Designing a minibinder against a head-tail adaptor protein

The starting design is a 76-residue helical minibinder that lays its long first helix across the loops and strands of its target, a head-tail adaptor protein. All structures and binding outcomes here are computational predictions, and none comes from an assay.

Target sequence: MATFKPSDFNRKADFGTVESKQNPNNGSIKKSFVKQFSLWYAPKTRTLNQQYQIQGTALDNTKVIVVRHNTALEGIKVAQIDGVMYDIVQYSPDESNAIIAYDFVTLKRRT

Starting binder: QRRFSREERERREREERERRLKLRLLKPFYKAEMRNVRKEFRAAGKEPTKESVKAQKDEDQGNDPEFKMVSRLLFQ

This is the structural model for those sequences.
């Protein structure tokens, strides 16, 4: 049974979009992250069975983070943690009527 | 003043009890985030204050109505 303490949410992720701009001087393309908001998250370690089930699928080389339920995440595509950009490849919101609800966000590192 | 039905009165009381419980459960999460923000300030070489920490937390999370309710209780 997974339980979360308030202190488990001690890491910060930025959420937003990626903007592509072409340098008018030399034509190079620069992609930059545009932050819309930040949330404090708890890391989620997959079990060995879960890791085995995702091997070779589209969820391979992904990690899961947990945030307190926040509808602002609906439609967000990109996260940045410690300067590293990730695609949000799965968003699993808790739609229950629980008093404290948690969302699970699956991240895949962008290159 | 018109009389309210017993069922309507009981619903209001139930809703108020649930709201109070939710605020009680949310308060530790709000306080933990304030502590996290204070740690960020110190890591950046800045002295945290109640006002600067609250302002940074509000900027980070944007509009979170549940935390706004907890903030009003804590800073009244």
């Amino acid at each position: 049974m997974a339980t979360f303490k308030p202190s488990d949410f001690n890491r910060k992720a930025d959420f937003g979009t990626v903007e592509s701009k072409q340098n008018p001087n030399n034509g190079s393309i620069k992609k930059s992250f545009v932050k819309q908001f930040s949330l404090w998250y708890a890391p989620k370690t997959r079990t060995l069975n879960q890791q085995y089930q995702i091997q070779g699928t589209a969820l391979d080389n992904t990690k899961v983070i947990v945030v307190r339920h926040n509808t602002a995440l609906e439609g967000i595509k990109v996260a940045q943690i410690d300067g590293v950009m990730y695609d949000i490849v799965q968003y699993s919101p808790d739609e229950s009527n629980a008093i404290i609800a948690y969302d699970f966000v699956t991240l895949k590192r962008r290159t | 003043q018109r009389r309210f039905s017993r069922e309507e009165r009981e619903r209001r009381e139930r809703e108020e009890r649930e709201r109070r419980l939710k605020l009680r459960l949310l308060k530790p999460f709000y306080k933990a985030e304030m502590r996290n923000v204070r740690k960020e300030f110190r890591a950046a070489g800045k002295e945290p204050t109640k006002e600067s920490v609250k302002a940074q937390k509000d900027e980070d999370q944007g509009n979170d109505p549940e935390f706004k309710m907890v903030s009003r209780l804590l800073f009244q």

Along helix 1, the binder's Leu21, Lys22, Leu25 and Leu26 gather around the target's Ile99 and Ile100. Next, its Phe29 rests against the target's Pro6, Phe9, Ile100 and Tyr102, and its Glu33, Asn36 and Glu40 line the target's Trp40. Farther along the binder, Asp60 pairs with the target's Lys12 and Lys35, while Asp64 and Glu66 pair with the target's Arg68. Each round mutates the incumbent, the best design so far.

1. Binder Leu26 goes to Ile and Asp60 to Leu. Leu26 touches the target's Arg68 and Ile100, while Asp60 forms the two lysine salt bridges and a backbone hydrogen bond with the target's Ser38. Introducing these mutations sharply lowers predicted affinity, and no reliable pose emerges. Putting a hydrocarbon where two lysines had an acidic partner is a plausible cause, though the branched Ile could also contribute.

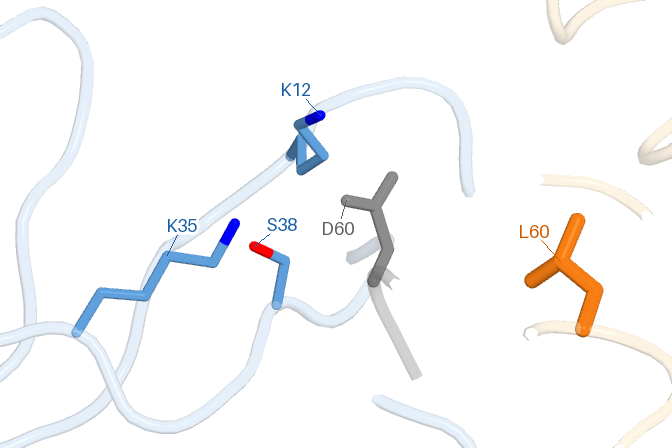
Asp60 to Leu, overlaid on the earlier pose near the target's Lys12, Lys35 and Ser38, with the old side chain gray, the new one orange and target residues blue. The close-ups each come from a single predicted structure, whose polar contacts are dashed; only those that persist from model to model count as bonds in the text.

2. Binder Phe29 goes to Tyr and Glu33 to Arg. The first occupies the target's patch around Pro6 and Tyr102, and the second leans on its Trp40. Following these changes, the binder is expected to bind far less tightly. Tyr29 keeps the ring's contacts and adds a hydrogen bond to Tyr102, and Arg33 still reaches Trp40, but binder Phe67 leaves the target's Arg68. I suspect the charge reversal near that arginine, although neither mutation is isolated.

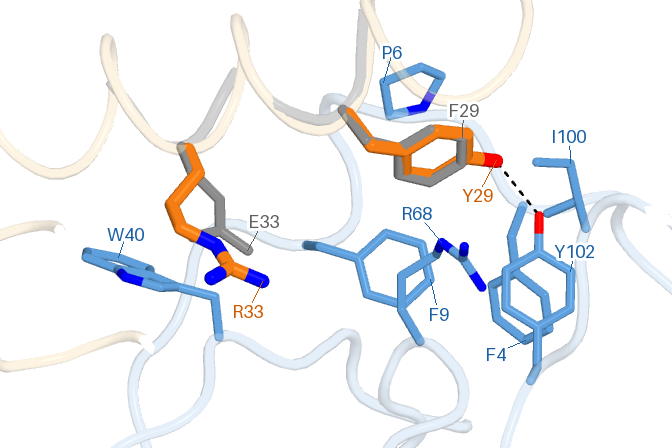
Phe29 to Tyr and Glu33 to Arg, with the target's Pro6, Phe9, Trp40, Arg68 and Tyr102.

3. Binder Arg35, which has no lasting target contact, goes to Lys, and Phe67, which lies against the target's Arg68, goes to Leu. The variant is predicted to be about as effective a binder as the incumbent, which stays. Lys35 remains uninvolved and Leu67 still meets Arg68, so that contact apparently does not need a ring.

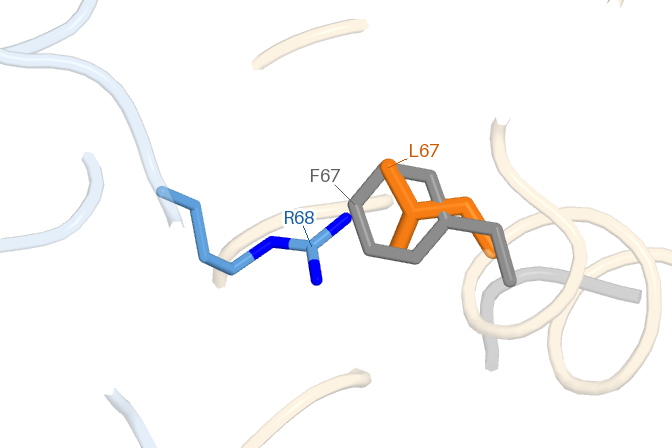
Phe67 to Leu beside the target's Arg68.

4. Binder Leu21 goes to Phe and Asp64 to Ala, altering a contact with the target's Ile99 and a salt bridge to its Arg68. Computed affinity shows no real departure from the incumbent, and neither is kept. Phe21 covers Ile99, while Ala64 touches nothing steadily. The bridge seems dispensable, perhaps because binder Glu66 also pairs with Arg68.

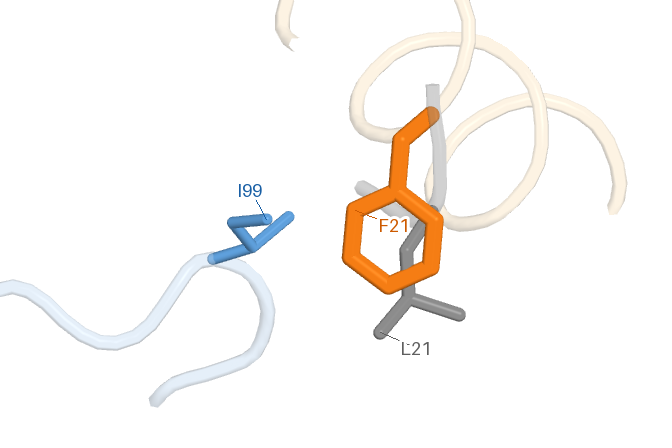
Leu21 to Phe beside the target's Ile99.

5. Binder Glu33, on the target's Trp40, goes to Ala, and Glu66, paired with the target's Arg68, goes to Ile. In this variant, predicted recognition of the target is poorer. Ala33 loses Trp40, Ile66 only grazes Arg68, and the pose shifts, taking binder Leu21 off the target's Ile99. Removing two acids near a basic residue may be responsible, as may the lost tryptophan contact.

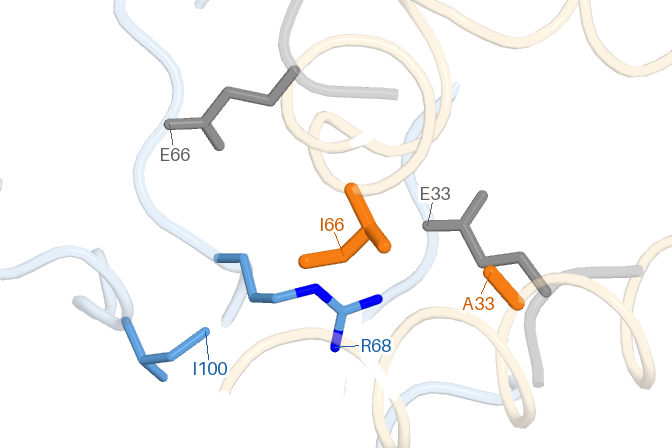
Glu66 to Ile and Glu33 to Ala, with the old binder overlaid on the new pose by the target's Arg68 and Ile100.

6. Binder Glu18, with no stable contact, goes to Arg, and Phe67, on the target's Arg68, goes to Met. The binder is now predicted to engage the target more readily, and it becomes the incumbent. Arg18 hydrogen-bonds to the target's Asn97, including its backbone, and lies against Ile99, while Met67 preserves the Arg68 contact. The long arginine probably helps by extending the interface, though Met67 may share the credit.

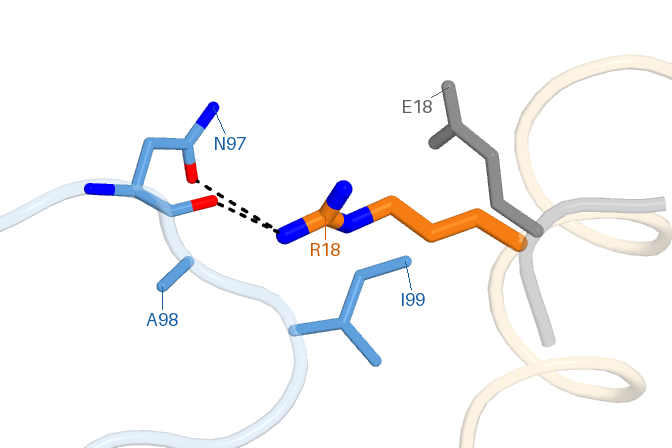
Glu18 to Arg with the target's Asn97, Ala98 and Ile99.

7. Binder Leu21 goes to Phe, Phe29 to Leu and Glu40 to Leu. Leu21 touches the target's Ile99, Phe29 its Pro6 patch and now Arg68, and Glu40 its Lys12 and Trp40. Introducing the three greatly reduces predicted affinity. The binder docks differently, with Phe21 unengaged, Leu29 on the target's Phe4, Tyr102 and Phe104, and Leu40 on its Gln50 and Ile54. Phe21 was tolerated in round 4, so suspicion falls on the other two.

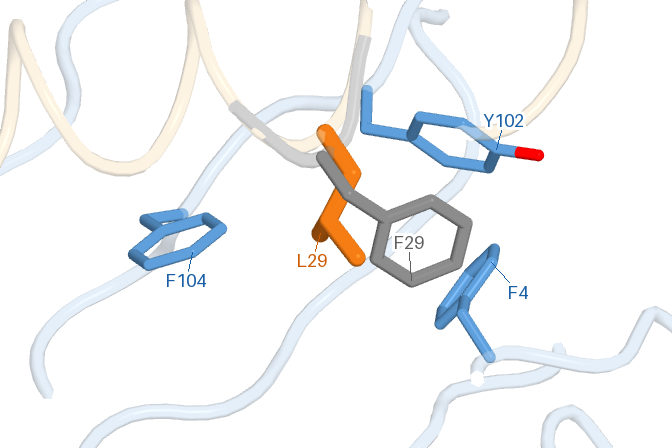
Phe29 to Leu, with the old binder overlaid on the new pose by the target's Phe4, Tyr102 and Phe104.

8. Binder Glu33 and Asn36 both go to Leu. Each touches the target's Trp40, and Asn36 also meets its Asn10 and hydrogen-bonds to the backbone of its Phe9. After these mutations, the binder is expected to hold the target less tightly. Both leucines reach Trp40, but Leu36 cannot make the hydrogen bond. Hydrophobic contact alone seems a poor substitute for the polar groups here.

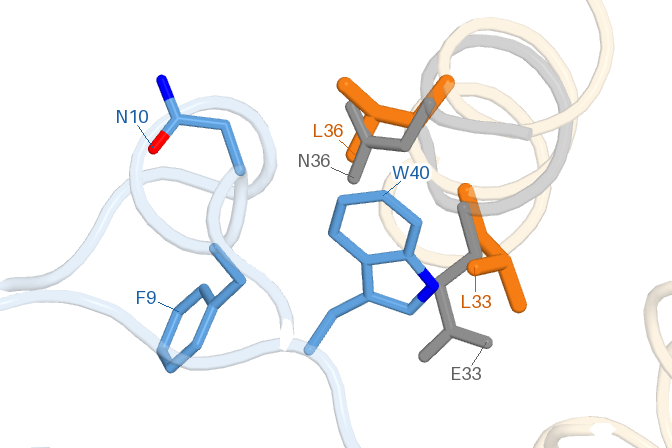
Asn36 to Leu and Glu33 to Leu with the target's Phe9, Asn10 and Trp40.

9. Binder Phe29 goes to Val and Glu66 to Gly, replacing the ring on the target's Pro6 patch and an acid paired with its Arg68. This variant is modelled as a roughly equal binder, and the incumbent stands. Val29 reaches only Pro6 and Gly66 has no steady partner. The contacts do not explain why so much can be lost so cheaply, but neither original residue appears indispensable.

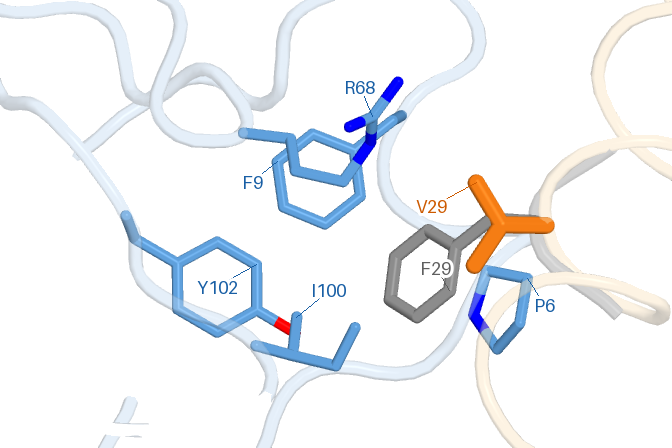
Phe29 to Val with the target's Pro6, Phe9, Arg68, Ile100 and Tyr102.

10. Binder Leu25 goes to Val, Phe29 to Arg and Asn36 to Asp. They contact, respectively, the target's Ile99 and Ile100, its Pro6 patch, and its Phe9 backbone, Asn10 and Trp40. Predicted affinity declines steeply, and there is no dependable pose. Arg29 would put a charge on a mostly nonpolar patch near Arg68, and Asp36 lacks the amide donor. Either could matter, as could the shorter Val25.

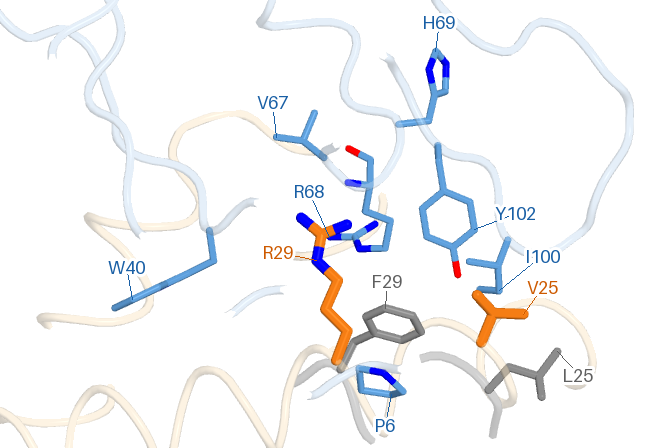
Phe29 to Arg and Leu25 to Val, overlaid on the earlier pose near the target's Pro6, Arg68, Ile100 and Tyr102.

11. Binder Ala32, on the target's Pro6, goes to Gln, and Asn63, which just brushes the target's Asn70 and Ala72, goes to Leu. Modelled recognition is about equal to the incumbent's, so neither is adopted. Gln32 extends to the target's Ser7, and Leu63 meets its Phe37 and hydrogen-bonds through the backbone to Asn70. Binder Asp60 loses some packing, which may offset these gains.

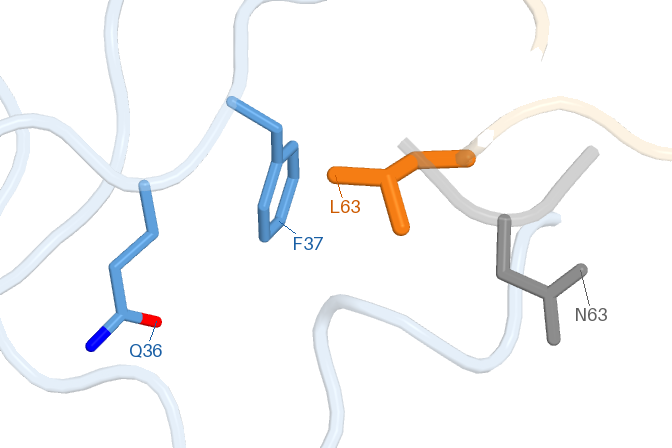
Asn63 to Leu near the target's Gln36 and Phe37.

12. Binder Phe29 goes to Met, Val37 to Ile and Gly62 to Tyr. Phe29 covers the target's Pro6 patch, Val37 scarcely reaches its Trp40, and Gly62 has no regular contact. The binder is now predicted to bind far less readily, with no trustworthy pose. Since Val was tolerated at position 29, losing the ring is an incomplete explanation. The binder's loop may need the flexibility of Gly62.

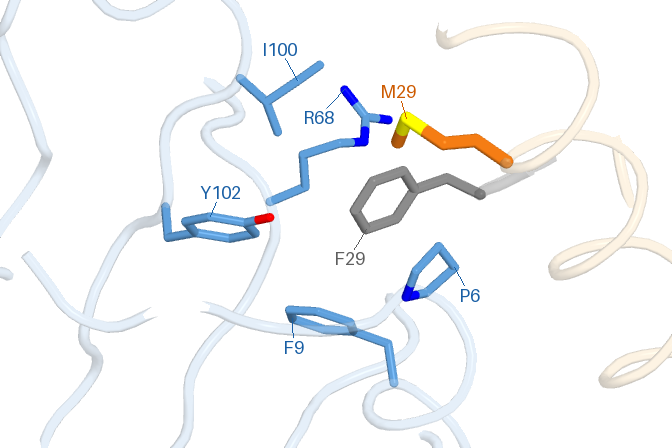
Phe29 to Met, overlaid on the earlier pose near the target's Pro6, Phe9, Arg68, Ile100 and Tyr102.

13. Binder Leu21, on the target's Ile99, goes to Tyr, and Pro28, on the target's Pro6, goes to Val. Introducing them leaves predicted affinity essentially unchanged, and the incumbent remains. Each new residue keeps its predecessor's partner. As in round 4, an aromatic at position 21 seems to offer Ile99 little that leucine does not.

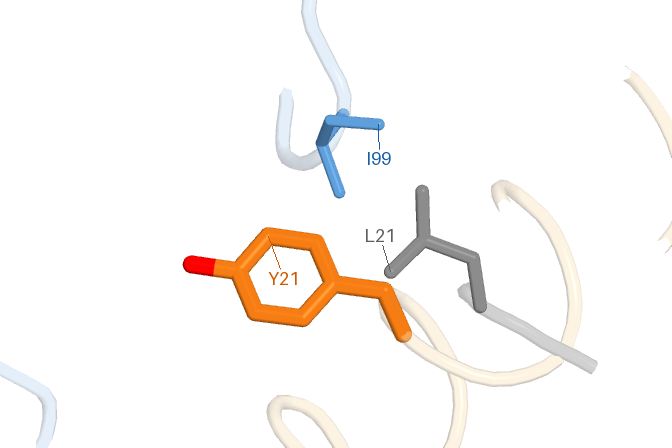
Leu21 to Tyr beside the target's Ile99.

14. Binder Asp60 goes to Thr and Met67 to Ser. Asp60 engages the target's Lys12, Lys35 and Ser38, and Met67 its Arg68. With these changes, the binder is expected to bind less tightly. Thr60 retains Ser38 but neither salt bridge, Ser67 makes no steady contact, and the pose shifts, separating binder Glu66 from Arg68. Either the lost charge or the lost bulk could account for this.

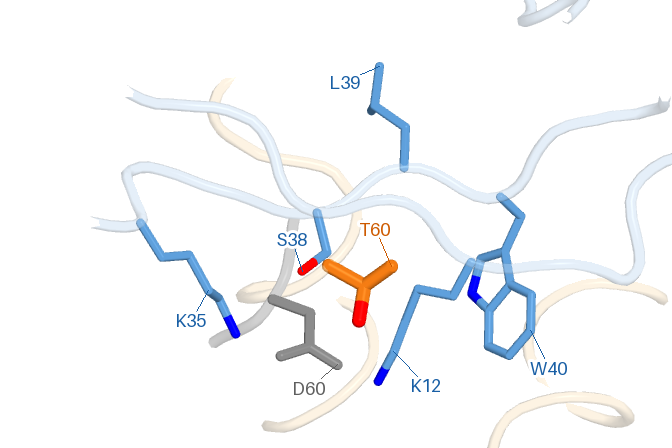
Asp60 to Thr with the target's Lys12, Lys35, Ser38 and Trp40.

15. Binder Glu33 goes to Arg and Glu40 to Ile. Both lie on the target's Trp40, and Glu40 also pairs with its Lys12. This variant is a weaker binder by prediction. Trp40 stays covered, but Arg33 sits close to the target's Arg68, Ile40 forms no salt bridge, and binder Asn36 and Asp60 lose their backbone hydrogen bonds to the target. Poorer charge matching is the likely reason.

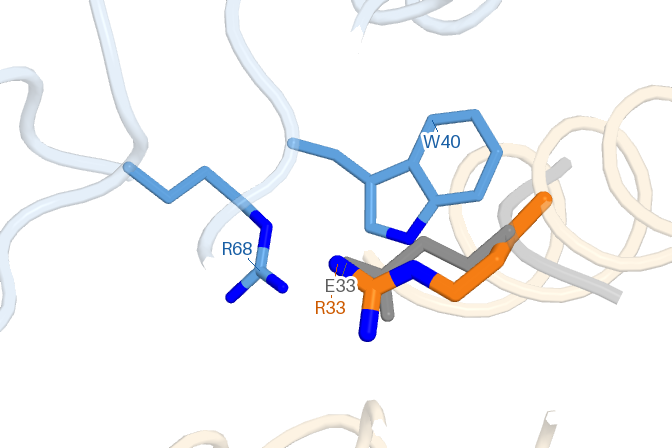
Glu33 to Arg with the target's Trp40 and Arg68.

16. Binder Arg2, which has no consistent target contact, goes to Pro, and Ala32, on the target's Pro6, goes to Gln. Computed affinity improves, and this becomes the incumbent. Pro2 stays out of the interface, Gln32 adds the target's Ser7, and binder Glu33 bridges to the target's Arg68. Both new contacts also appeared in round 11 without benefit, so they do not fully explain the gain.

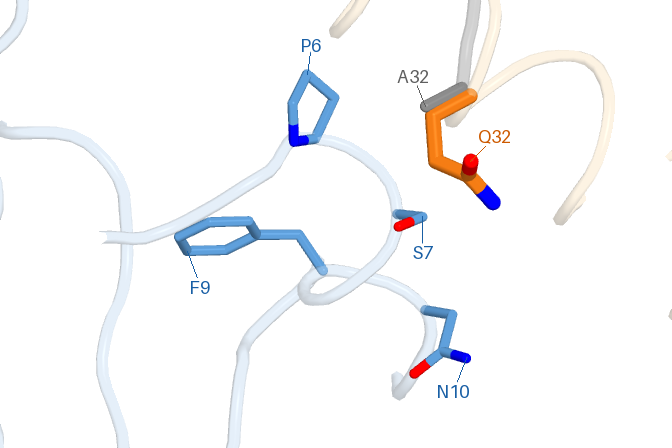
Ala32 to Gln with the target's Pro6, Ser7, Phe9 and Asn10.

17. Binder Phe29 goes to Leu, Asn36 to Gln and Glu40 to Lys. These hold the target's Pro6 patch, Phe9 backbone and Lys12, respectively. Predicted recognition is much poorer than the incumbent's. Leu29 touches only Pro6 and Phe9, Gln36 misses the backbone hydrogen bond, and Lys40 faces Lys12 with the same charge. Given round 9, the two polar changes look the likelier causes.

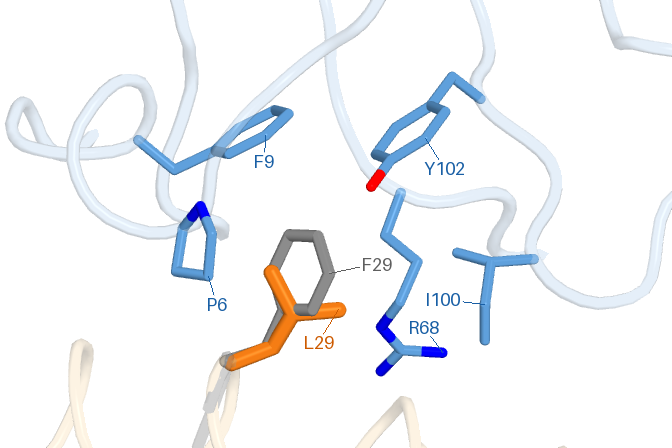
Phe29 to Leu with the target's Pro6, Phe9, Arg68, Ile100 and Tyr102.

18. Binder Phe29 goes to Tyr, Lys39 to Arg and Lys57 to Ala. Phe29 sits on the target's Pro6 patch, while neither lysine has a persistent contact. The binder is now predicted to bind more readily and takes over as incumbent. Tyr29 hydrogen-bonds to the target's Tyr102 and adds Lys5, though it leaves Ile100. Arg39 bonds to the target's Asn10 backbone, and Ala57 remains uninvolved. The added hydrogen bonds plausibly help, and Tyr's success here points toward Arg33 as the trouble in round 2.

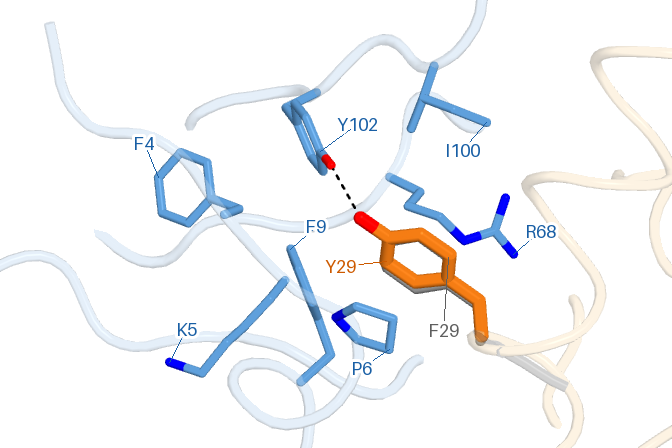
Phe29 to Tyr with the target's Lys5, Pro6, Phe9, Arg68, Ile100 and Tyr102.

19. Binder Arg19, with no steady contact, goes to Ala, and Gln61, whose backbone now hydrogen-bonds to the target's Asn70, goes to Pro. Introducing the pair lowers predicted affinity. Ala19 stays unengaged and Pro61 meets the target's Phe37, but the Asn70 bond disappears, along with bonds from binder Asp60 to the target's Trp40 and from binder Asn63 to its Asn70 and Thr71. Proline probably constrains this loop unfavorably.

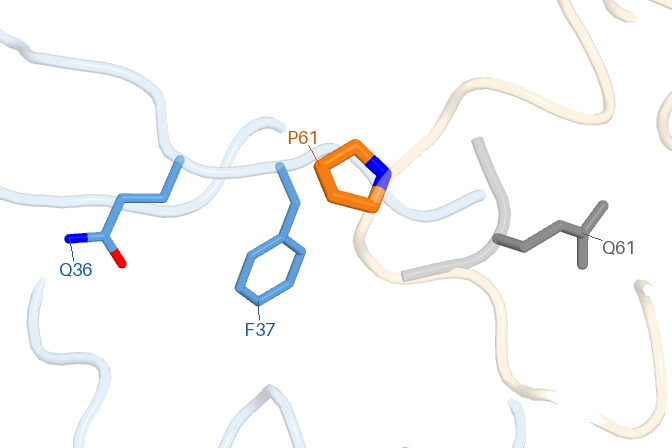
Gln61 to Pro, with the old binder overlaid on the new pose by the target's Gln36 and Phe37.

The best design is the one from round 18, with a confidently modelled interface and far better predicted binding than the start. It carries Glu18 to Arg, Phe67 to Met, Arg2 to Pro, Ala32 to Gln, Phe29 to Tyr, Lys39 to Arg and Lys57 to Ala.

Final binder: QPRFSREERERREREERRRRLKLRLLKPYYKQEMRNVRREFRAAGKEPTKESVKAQADEDQGNDPEMKMVSRLLFQ

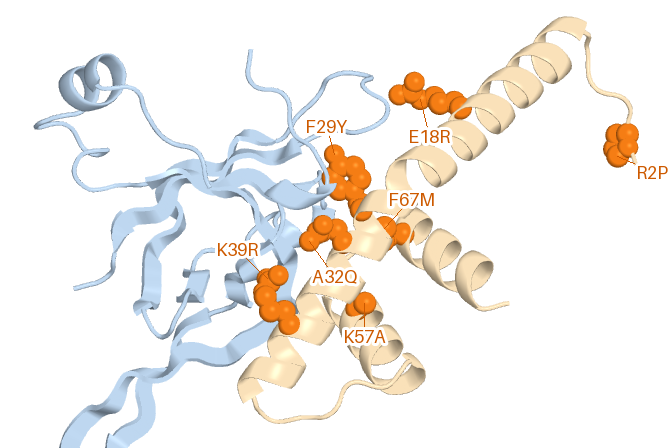
The final complex, with the target pale blue, the binder pale orange and side chains that differ from the start as orange spheres.

The predictions favor a binder that combines nonpolar cover with well-placed polar groups, although no mutation was tested alone. Over the target's Ile99 and Ile100, they favor hydrophobic residues at binder positions 21, 25 and 26, extended by Arg18 reaching the target's Asn97 and Ala98 backbone. On the Pro6 patch, the best design uses Tyr29 to bond with the target's Tyr102 and Gln32 to reach Ser7, though Val29 is tolerated.

Around the target's Trp40 and Lys12, the predictions favor keeping binder Glu33, Asn36, Glu40 and Asp60, since every variant that changed one of them fared worse. Binder Asn36 and Arg39 supply hydrogen bonds to the target's backbone. The target's Arg68 suits a sizeable nonpolar residue at binder position 67 and some acid nearby, although Asp64 or Glu66 can individually be spared. The models argue against positive charge facing the target's Lys12 or Arg68, against trading these polar anchors for hydrocarbon, and against proline at binder position 61.